The target was the methionyl/valyl/leucyl/isoleucyl-tRNA synthetase anticodon-binding domain-containing protein from Candidatus Lokiarchaeota, possibly a single domain of it.

Target sequence: MIDLFFDFSDLTKYKDEGGLKDIFNECREKLTLLLHPIAPHTTEEIWELLGKKEFISLANWPSYNGSLLTVENEFKWKLMGNTVDDISSIKLATKKDKLKHISIIIAASWKFKFYSLLMSLIEKSKNQGEIMKKIMQHDEFKIYAKFINQTTAKILKNIGKYPKYTLSSEEEYQFFKEMIPIIKKKFNCPINIVLESNSEENKASQSLPGRPAIVIK

Starting minibinder sequence: HNNSDDDKELIRLMFIHMVLMRELEALIRELVRRFRTGDYTEEIAYRIMKQMIVVIDAARDTQSRM

Backbone model:
């Protein structure tokens, strides 16, 4: 961000052009105020972990009509919240006071292709037989027919529970890699992000796009 | 002494702030790119900067709630 602030400030043409001068100066002033650190007096360890972040407001979210209200950002928000809830639920169910390790297992790439195809087919028909016939026209899915049939049935029973939009396999992996510091701070243990294709965990097969498998030790 | 609800809300606030800062970086990067390549009009530059103000105001307001 600091390098981008200097790149913006160096746009000398906008500084001197009458049509853009005022809005350029407003942006520069507001950026300067934004980038000045403001320390919360009781949460120093948390905001040090965040790097230079000082605060966030939920109250102004509805007034913002920009790109932050994208389907992708809403999905990422829900994915992070659901993952934290899943880890907490597993911790409670195991009755462990200390967690040794958390593994977040991202579904295999073929499951992302399958899920995308399934969601497009569900828009046209909710008949499982018709959906399965069309999915099995793709040779790459034939070896997964049992998993696909069971998963299709599960999704058709609760269509509203399964998001139409998802990240790609790589995007979901990178998202969780970026979230490691936040998850580690919340649960105070090491975090590992692994692709299903590289995991030997039994739970790995349960993973879906936007629903990674969680293994806690 | 914090409870798990306060911690969960703080994590959500931190994620929102990260999204706001990434959007702001993208807007600045696009404006700088257009200026350096000559691929802009005053209207395009003005619209990008208006959007920057919306995002900055949202980020500053999120900062005030911590």
């Amino acid at each position: 961000m600091i390098d981008l602030f200097f790149d913006f400030s160096d746009l000398t043409k906008y500084k001197d052009e009458g049509g853009l001068k005022d809005i350029f100066n407003e942006c520069r002033e507001k950026l300067t105020l934004l980038l000045h650190p403001i320390a919360p007096h009781t949460t120093e360890e948390i905001w040090e972990l965040l790097g230079k972040k000082e605060f966030i407001s939920l109250a102004n979210w509805p007034s913002y009509n920009g790109s932050l209200l994208t389907v992708e950002n809403e999905f990422k928000w829900k994915l992070m919240g659901n993952t934290v809830d899943d880890i907490s639920s597993i911790k409670l169910a195991t009755k462990k006071d200390k967690l040794k390790h958390i593994s977040i297992i991202i579904a295999a790439s073929w499951k992302f292709k399958f899920y995308s195809l399934l969601m497009s087919l569900i828009e046209k028909s909710k008949n499982q037989g018709e959906i399965m016939k069309k999915i099995m026209q793709h040779d790459e899915f034939k070896i997964y027919a049992k998993f696909i049939n069971q998963t299709t049935a599960k999704i058709l029973k609760n269509i509203g529970k399964y998001p139409k939009y998802t990240l790609s396999s790589e995007e979901e992996y990178q998202f969780f890699k970026e979230m490691i510091p936040i998850i580690k701070k919340k649960f105070n243990c090491p975090i590992n992000i692994v692709l299903e294709s590289n995991s030997e965990e039994n739970k790995a097969s349960q993973s879906l796009p936007g629903r990674p498998a969680i293994v806690i030790k | 002494h914090n409870n798990s609800d306060d911690d969960k809300e703080l994590i959500r606030l931190m994620f929102i702030h990260m999204v706001l800062m990434r959007e702001l970086e993208a807007l600045i990067r696009e404006l700088v790119r257009r200026f350096r390549t000559g691929d802009y009009t005053e209207e395009i530059a003005y619209r990008i900067m208006k959007q920057m103000i919306v995002v900055i105001d949202a980020a500053r307001d999120t900062q005030s709630r911590m």

All structures and binding outcomes here were computed by a model, and none was measured.

Round 1 made the edits E23→T + E25→R in the binder's first helix, where E23 had touched target L68 and E25 target M1 and L4. Predicted affinity was about the same, so the starting design remained the running best. In a shifted pose, T23 met target W61 and Y64, while R25 kept its predecessor's partners. The long stem of arginine could probably supply the same packing as that of glutamate, despite the opposite charge.

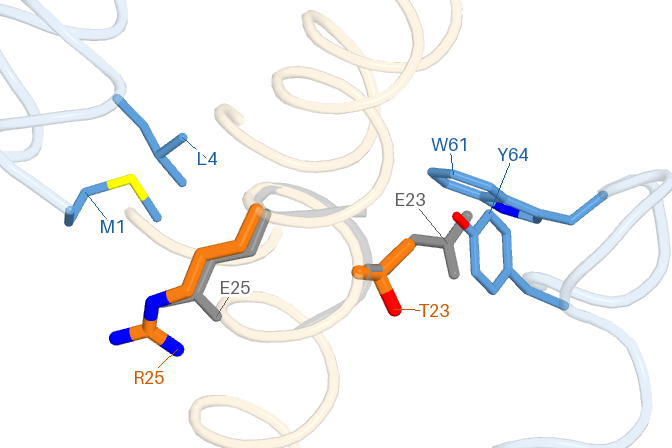
E23→T + E25→R near target M1, L4, W61 and Y64, with old side chains gray, new ones orange and target residues blue. The close-ups each come from a single predicted structure, whose polar contacts are dashed; some don't hold up in repeat predictions, and the text doesn't count them.

Round 2 tried D61→E + T62→I in the binder's second helix. D61 had grazed target F55, I56 and S57, and T62 had no lasting partner. The variant came out level in the prediction and was set aside. The pose moved, but E61 only brushed target P62 and I62 stayed unengaged, so neither seemed to add useful surface.

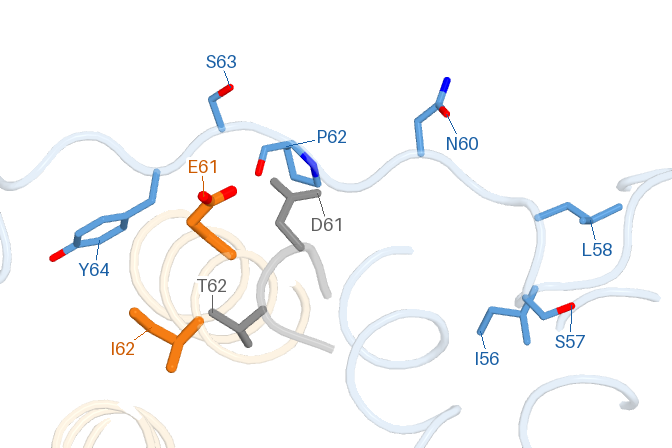
D61→E + T62→I beside target I56, S57, L58, P62 and Y64.

Round 3 enlarged two hydrophobic binder residues with I28→F + V54→L. I28 had rested against target L4 and L31, and V54 against target Y64. The pair was predicted to impair binding, and the model could not place the variant reliably. A rigid ring at 28 may have been too bulky between the target's leucines, though the edits were not separated.

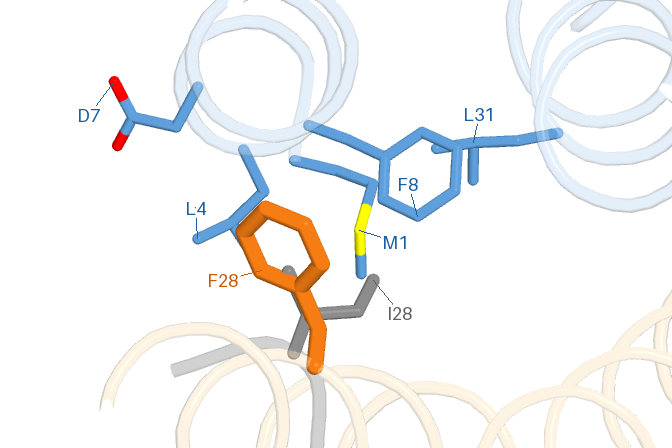
I28→F among target M1, L4, F8 and L31.

Round 4 combined V54→Y + R60→M. Binder V54 had touched target Y64, while R60 lay against target L33 and L34, near the like charge of target K30. Predicted binding hardly changed, and the edits were dropped. Y54 found no stable partner, M60 kept target L34, and the shifted binder lost its salt bridge from K8 to target D85. Any relief of repulsion may have been offset by lost contacts. Tolerance of tyrosine at 54 also made F28 the likelier problem in round 3.

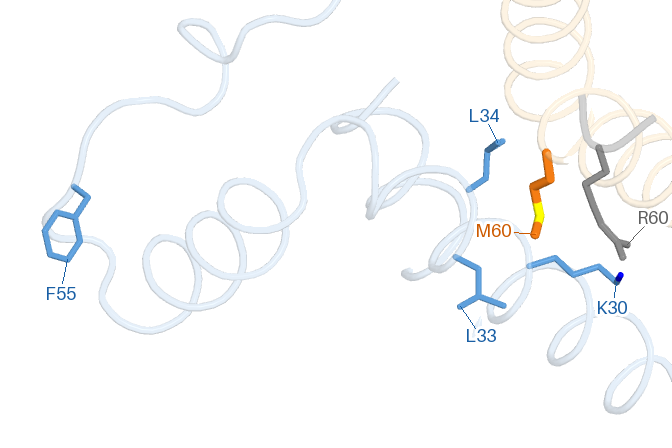
R60→M near target K30, L33, L34 and F55.

Round 5 brought Y46→L + Q51→Y to the second helix. Binder Y46 had covered target L20 and I23, whereas Q51 only skimmed target Y64 and S67. By the model, this variant was less likely to bind, and its placement was uncertain. Leucine may have covered the hydrophobic patch less well, or the new tyrosine may have crowded the target's loop.

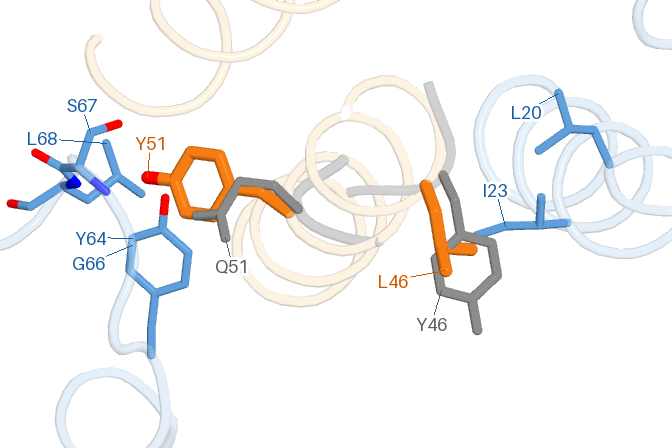
Y46→L + Q51→Y with target L20, I23, Y64, S67 and L68.

Round 6 tested E25→K + D39→N + E42→D. Binder E25 had touched target M1 and L4, D39 sat unpartnered in the loop between the helices, and E42 lightly met target E17 and L20. Predicted affinity was higher, and this became the running best. In the adjusted pose, K25 kept the same neighbours and N39 remained free, while D42 formed a salt bridge with target K15 and settled against target L20. That charge pair was a plausible source of the gain, but no variant isolated it.

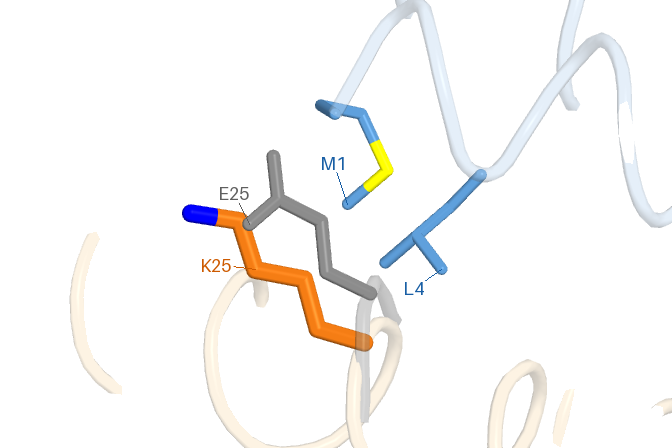
E25→K beside target M1 and L4.

Round 7 made E23→L + A58→I. In the running best, binder E23 had no regular contact and A58 leaned on target W61. The variant came out behind in the prediction. L23 merely grazed target Y64, and I58 still met target W61. The contacts did not explain the loss, though two larger hydrophobic groups had gained almost no new partners.

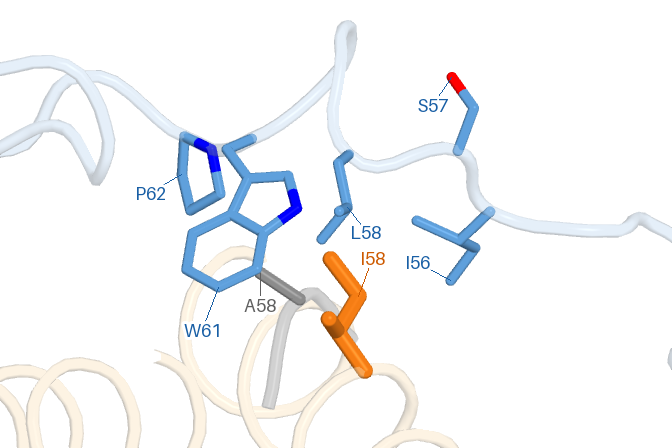
A58→I near target I56, L58, W61 and P62.

Round 8 introduced charges with F15→E + L24→R. Binder F15 had nestled among target N73, K76, W77, F175 and M179, and L24 against target M1 and L31. The design was predicted to bind far worse, with no dependable pose. Burying a charge strips away its water, so either edit could have been costly in these largely nonpolar surroundings.

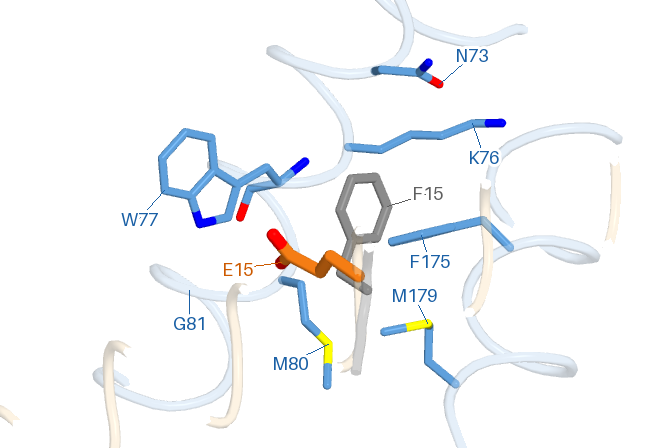
F15→E among target N73, K76, W77, M80, F175 and M179.

Round 9 tried L24→M + R29→K + A58→P. These binder positions had touched target M1 and L31, target L4, and target W61, respectively. Predicted affinity was much lower, and no trustworthy complex emerged. Proline lacks the backbone hydrogen a helix needs and may have distorted the second helix. The milder edits could not be cleared, particularly as both variants altering L24 had fared badly.

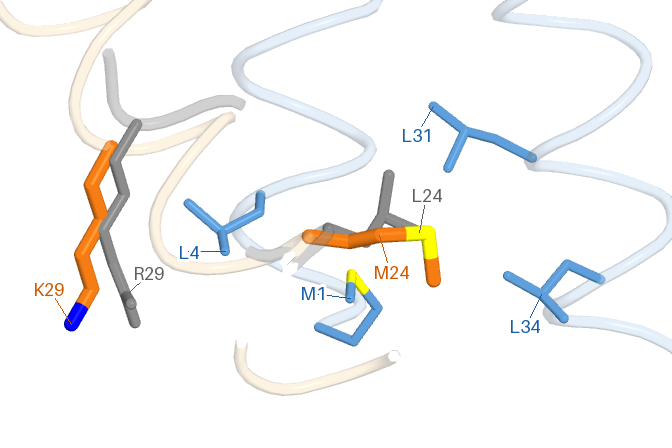
L24→M + R29→K near target M1, L4, L31 and L34.

Round 10 changed the second helix with I56→G + D57→E + Q63→L. Binder I56 had lain against target K30, L31 and L34, D57 had formed a salt bridge with that K30, and Q63 had brushed target L34, P37 and P40. The model rated the variant far less likely to bind and could not settle its position. Glycine was the leading suspect, since it removes the hydrophobic side chain and makes a helix less stable.

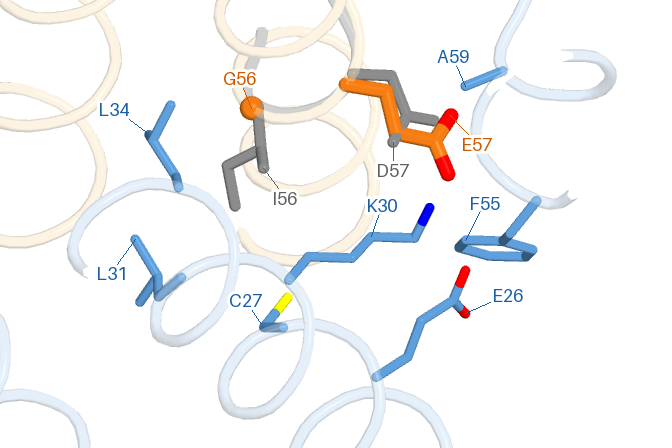
I56→G + D57→E facing target E26, C27, K30, L31 and L34.

Round 11 paired I11→Q + R60→F. Binder I11 had contacted target M80, V84 and I182, and R60 target L33 and L34. The prediction showed no real difference, leaving the running best in place. After a shift in pose, Q11 only skimmed target W77 and K186, while F60 reached target L34, L58 and W61. Aromatic packing at one site may have compensated for hydrophobic contact lost at the other.

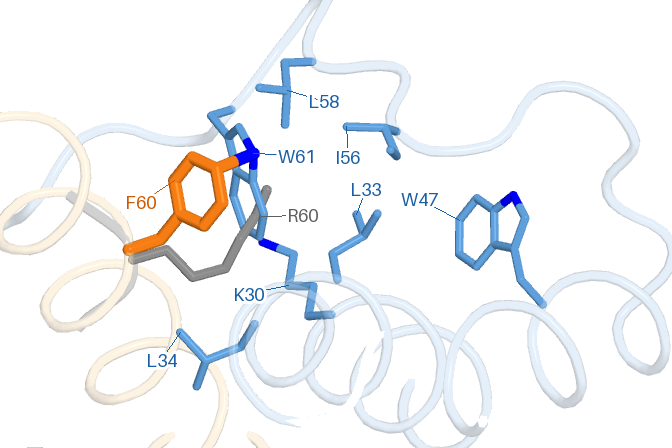
R60→F among target K30, L33, L34, L58 and W61.

Round 12 made Y46→F + M52→D, where binder Y46 had touched target I23 and M52 had reached target F8 and C27. This was predicted to impair binding severely, and the pose became unreliable. A short, charged aspartate probably could not replace methionine against that nonpolar surface. Losing the hydroxyl at 46 was a subtler change, but might also have mattered.

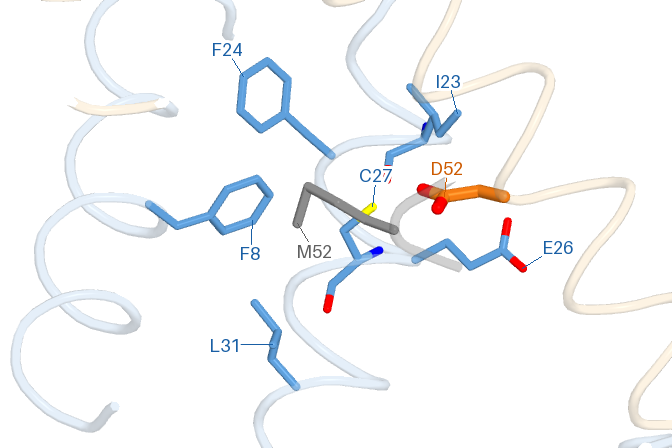
M52→D facing target F8, F24, C27 and L31.

Round 13 tested F35→I + M49→Y. Binder F35 had spanned target L11, Y14 and K15, while M49 sat among target F8, L20, I23, F24 and C27. Predicted affinity was lower, with no clear binding arrangement. Flexible methionine may have fitted a hollow that tyrosine could not, and isoleucine would have offered less reach than the ring at 35.

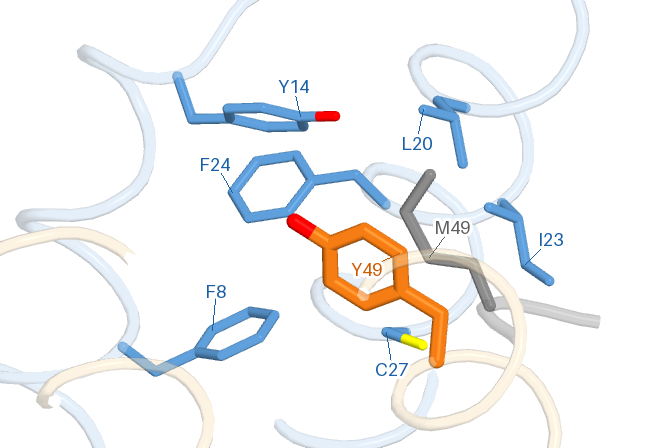
M49→Y among target F8, L20, I23, F24 and C27.

Round 14 applied I11→L + I16→E to the first helix. Binder I11 had touched target M80, V84 and I182, while I16 had no consistent partner. The pair was predicted to improve binding and was carried forward as the running best. The pose changed, bringing L11 to target N73 and E16 against target I182, with a salt bridge to target K185. Binder F15 also gained target M80. The benefit could have come from the new charge pair or from the wider repacking.

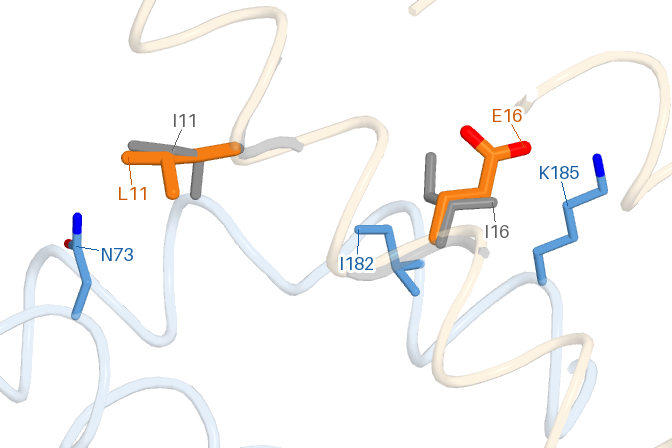
I11→L + I16→E near target N73, I182 and K185.

Round 15 tried D61→Y + T62→V, two binder positions then without stable target contacts. The variant came out far ahead in the prediction and took over as the running best. Y61 lay against target Y64 and L68, while V62 just brushed that L68. As the pose shifted again, binder D7 regained a salt bridge with target K186, and binder K8 and L11 met target W77. The ring probably provided packing that neither aspartate nor glutamate had offered, although its effect was not separated from the valine's.

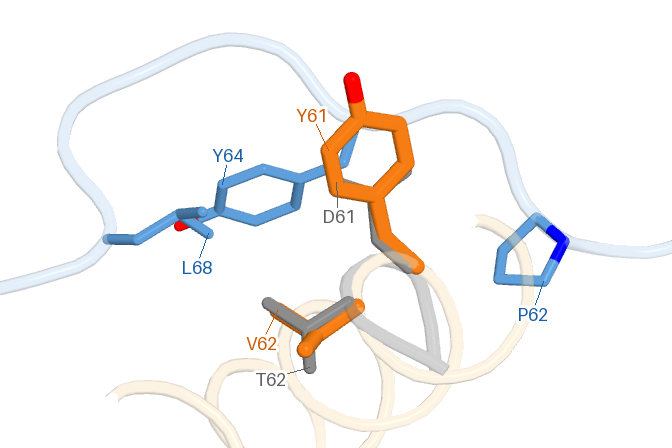
D61→Y + T62→V beside target P62, Y64 and L68.

Round 16 combined V19→I + K25→M + R36→E. Binder V19 had touched target L69 and N73, K25 had touched target M1 and L4, and R36 had formed a salt bridge with target D7. The model judged the result less likely to bind. I19 barely reached target N73, M25 kept the old contacts, and E36 only grazed target Y14. Reversing the charge near target D7 was a likely cost, along with looser packing around target L69.

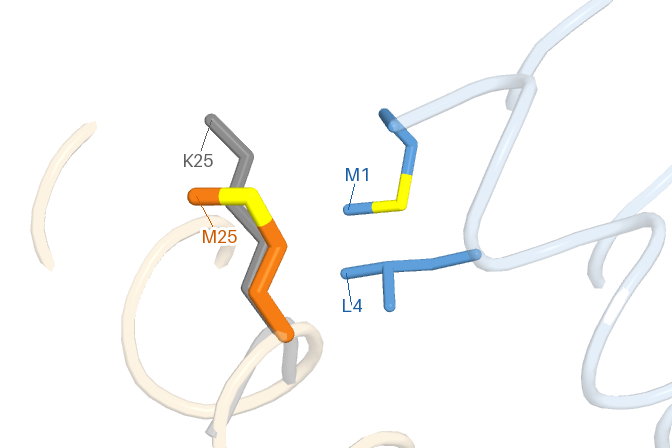
K25→M beside target M1 and L4.

Round 17 made F15→L + Y61→D. Binder F15 had been surrounded by target L69, N73, K76, W77, M80, F175 and M179, and Y61 had rested on target Y64 and L68. The variant was predicted to bind worse. In a displaced pose, L15 lost target L69, N73 and K76, and D61 had no lasting contact. Since V62 was retained, the result fitted a role for the aromatic rings, without showing which mattered more.

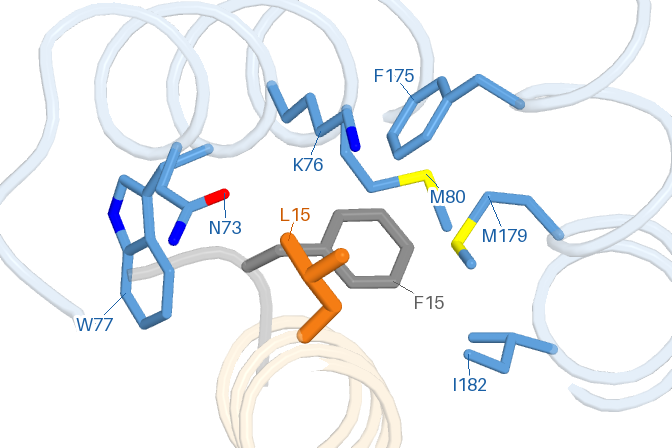
F15→L among target N73, K76, W77, M80, F175 and M179.

The best design overall came from round 15 and carried I11→L + I16→E + E25→K + D39→N + E42→D + D61→Y + T62→V. It was predicted to bind far better than the start, with a confidently modelled interface. Its E16 lay against target L69, so the salt bridge seen in round 14 had not persisted.

Final sequence: HNNSDDDKELLRLMFEHMVLMRELKALIRELVRRFRTGNYTDEIAYRIMKQMIVVIDAARYVQSRM

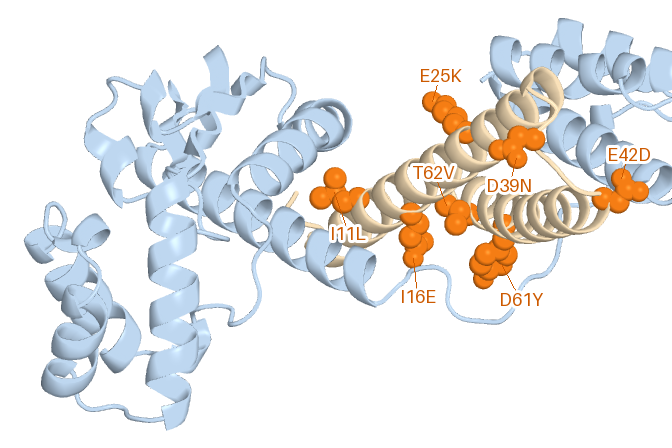
The final complex, with the target pale blue, the binder pale orange and side chains that differ from the start as orange spheres.

The predictions favored a binder with well-fitted hydrophobic side chains along both helices, though grouped edits left each position's share uncertain. Binder F15 filled the site around target W77, M80, F175 and M179, and tyrosine at 61 suited target Y64 and L68. Aliphatic residues at binder 24, 28 and 56 covered the surface around target L31, and flexible methionines at 49 and 52 met target F8 and C27. Aromatic residues at binder 35 and 46 lay against target Y14 and I23, respectively.

Around that core, the favored design matched charges: binder D7, D42 and D57 with target K186, K15 and K30, and binder R12, R22 and R36 with target E74, E178 and D7. Binder positions 11 and 60 accepted varied chemistry. The predictions argued against burying charges at binder 15, 24 or 52, adding bulk at 28, 49 or 58, shrinking the rings at 15, 35 or 46, reversing the charge at 36, and putting glycine or proline into the second helix.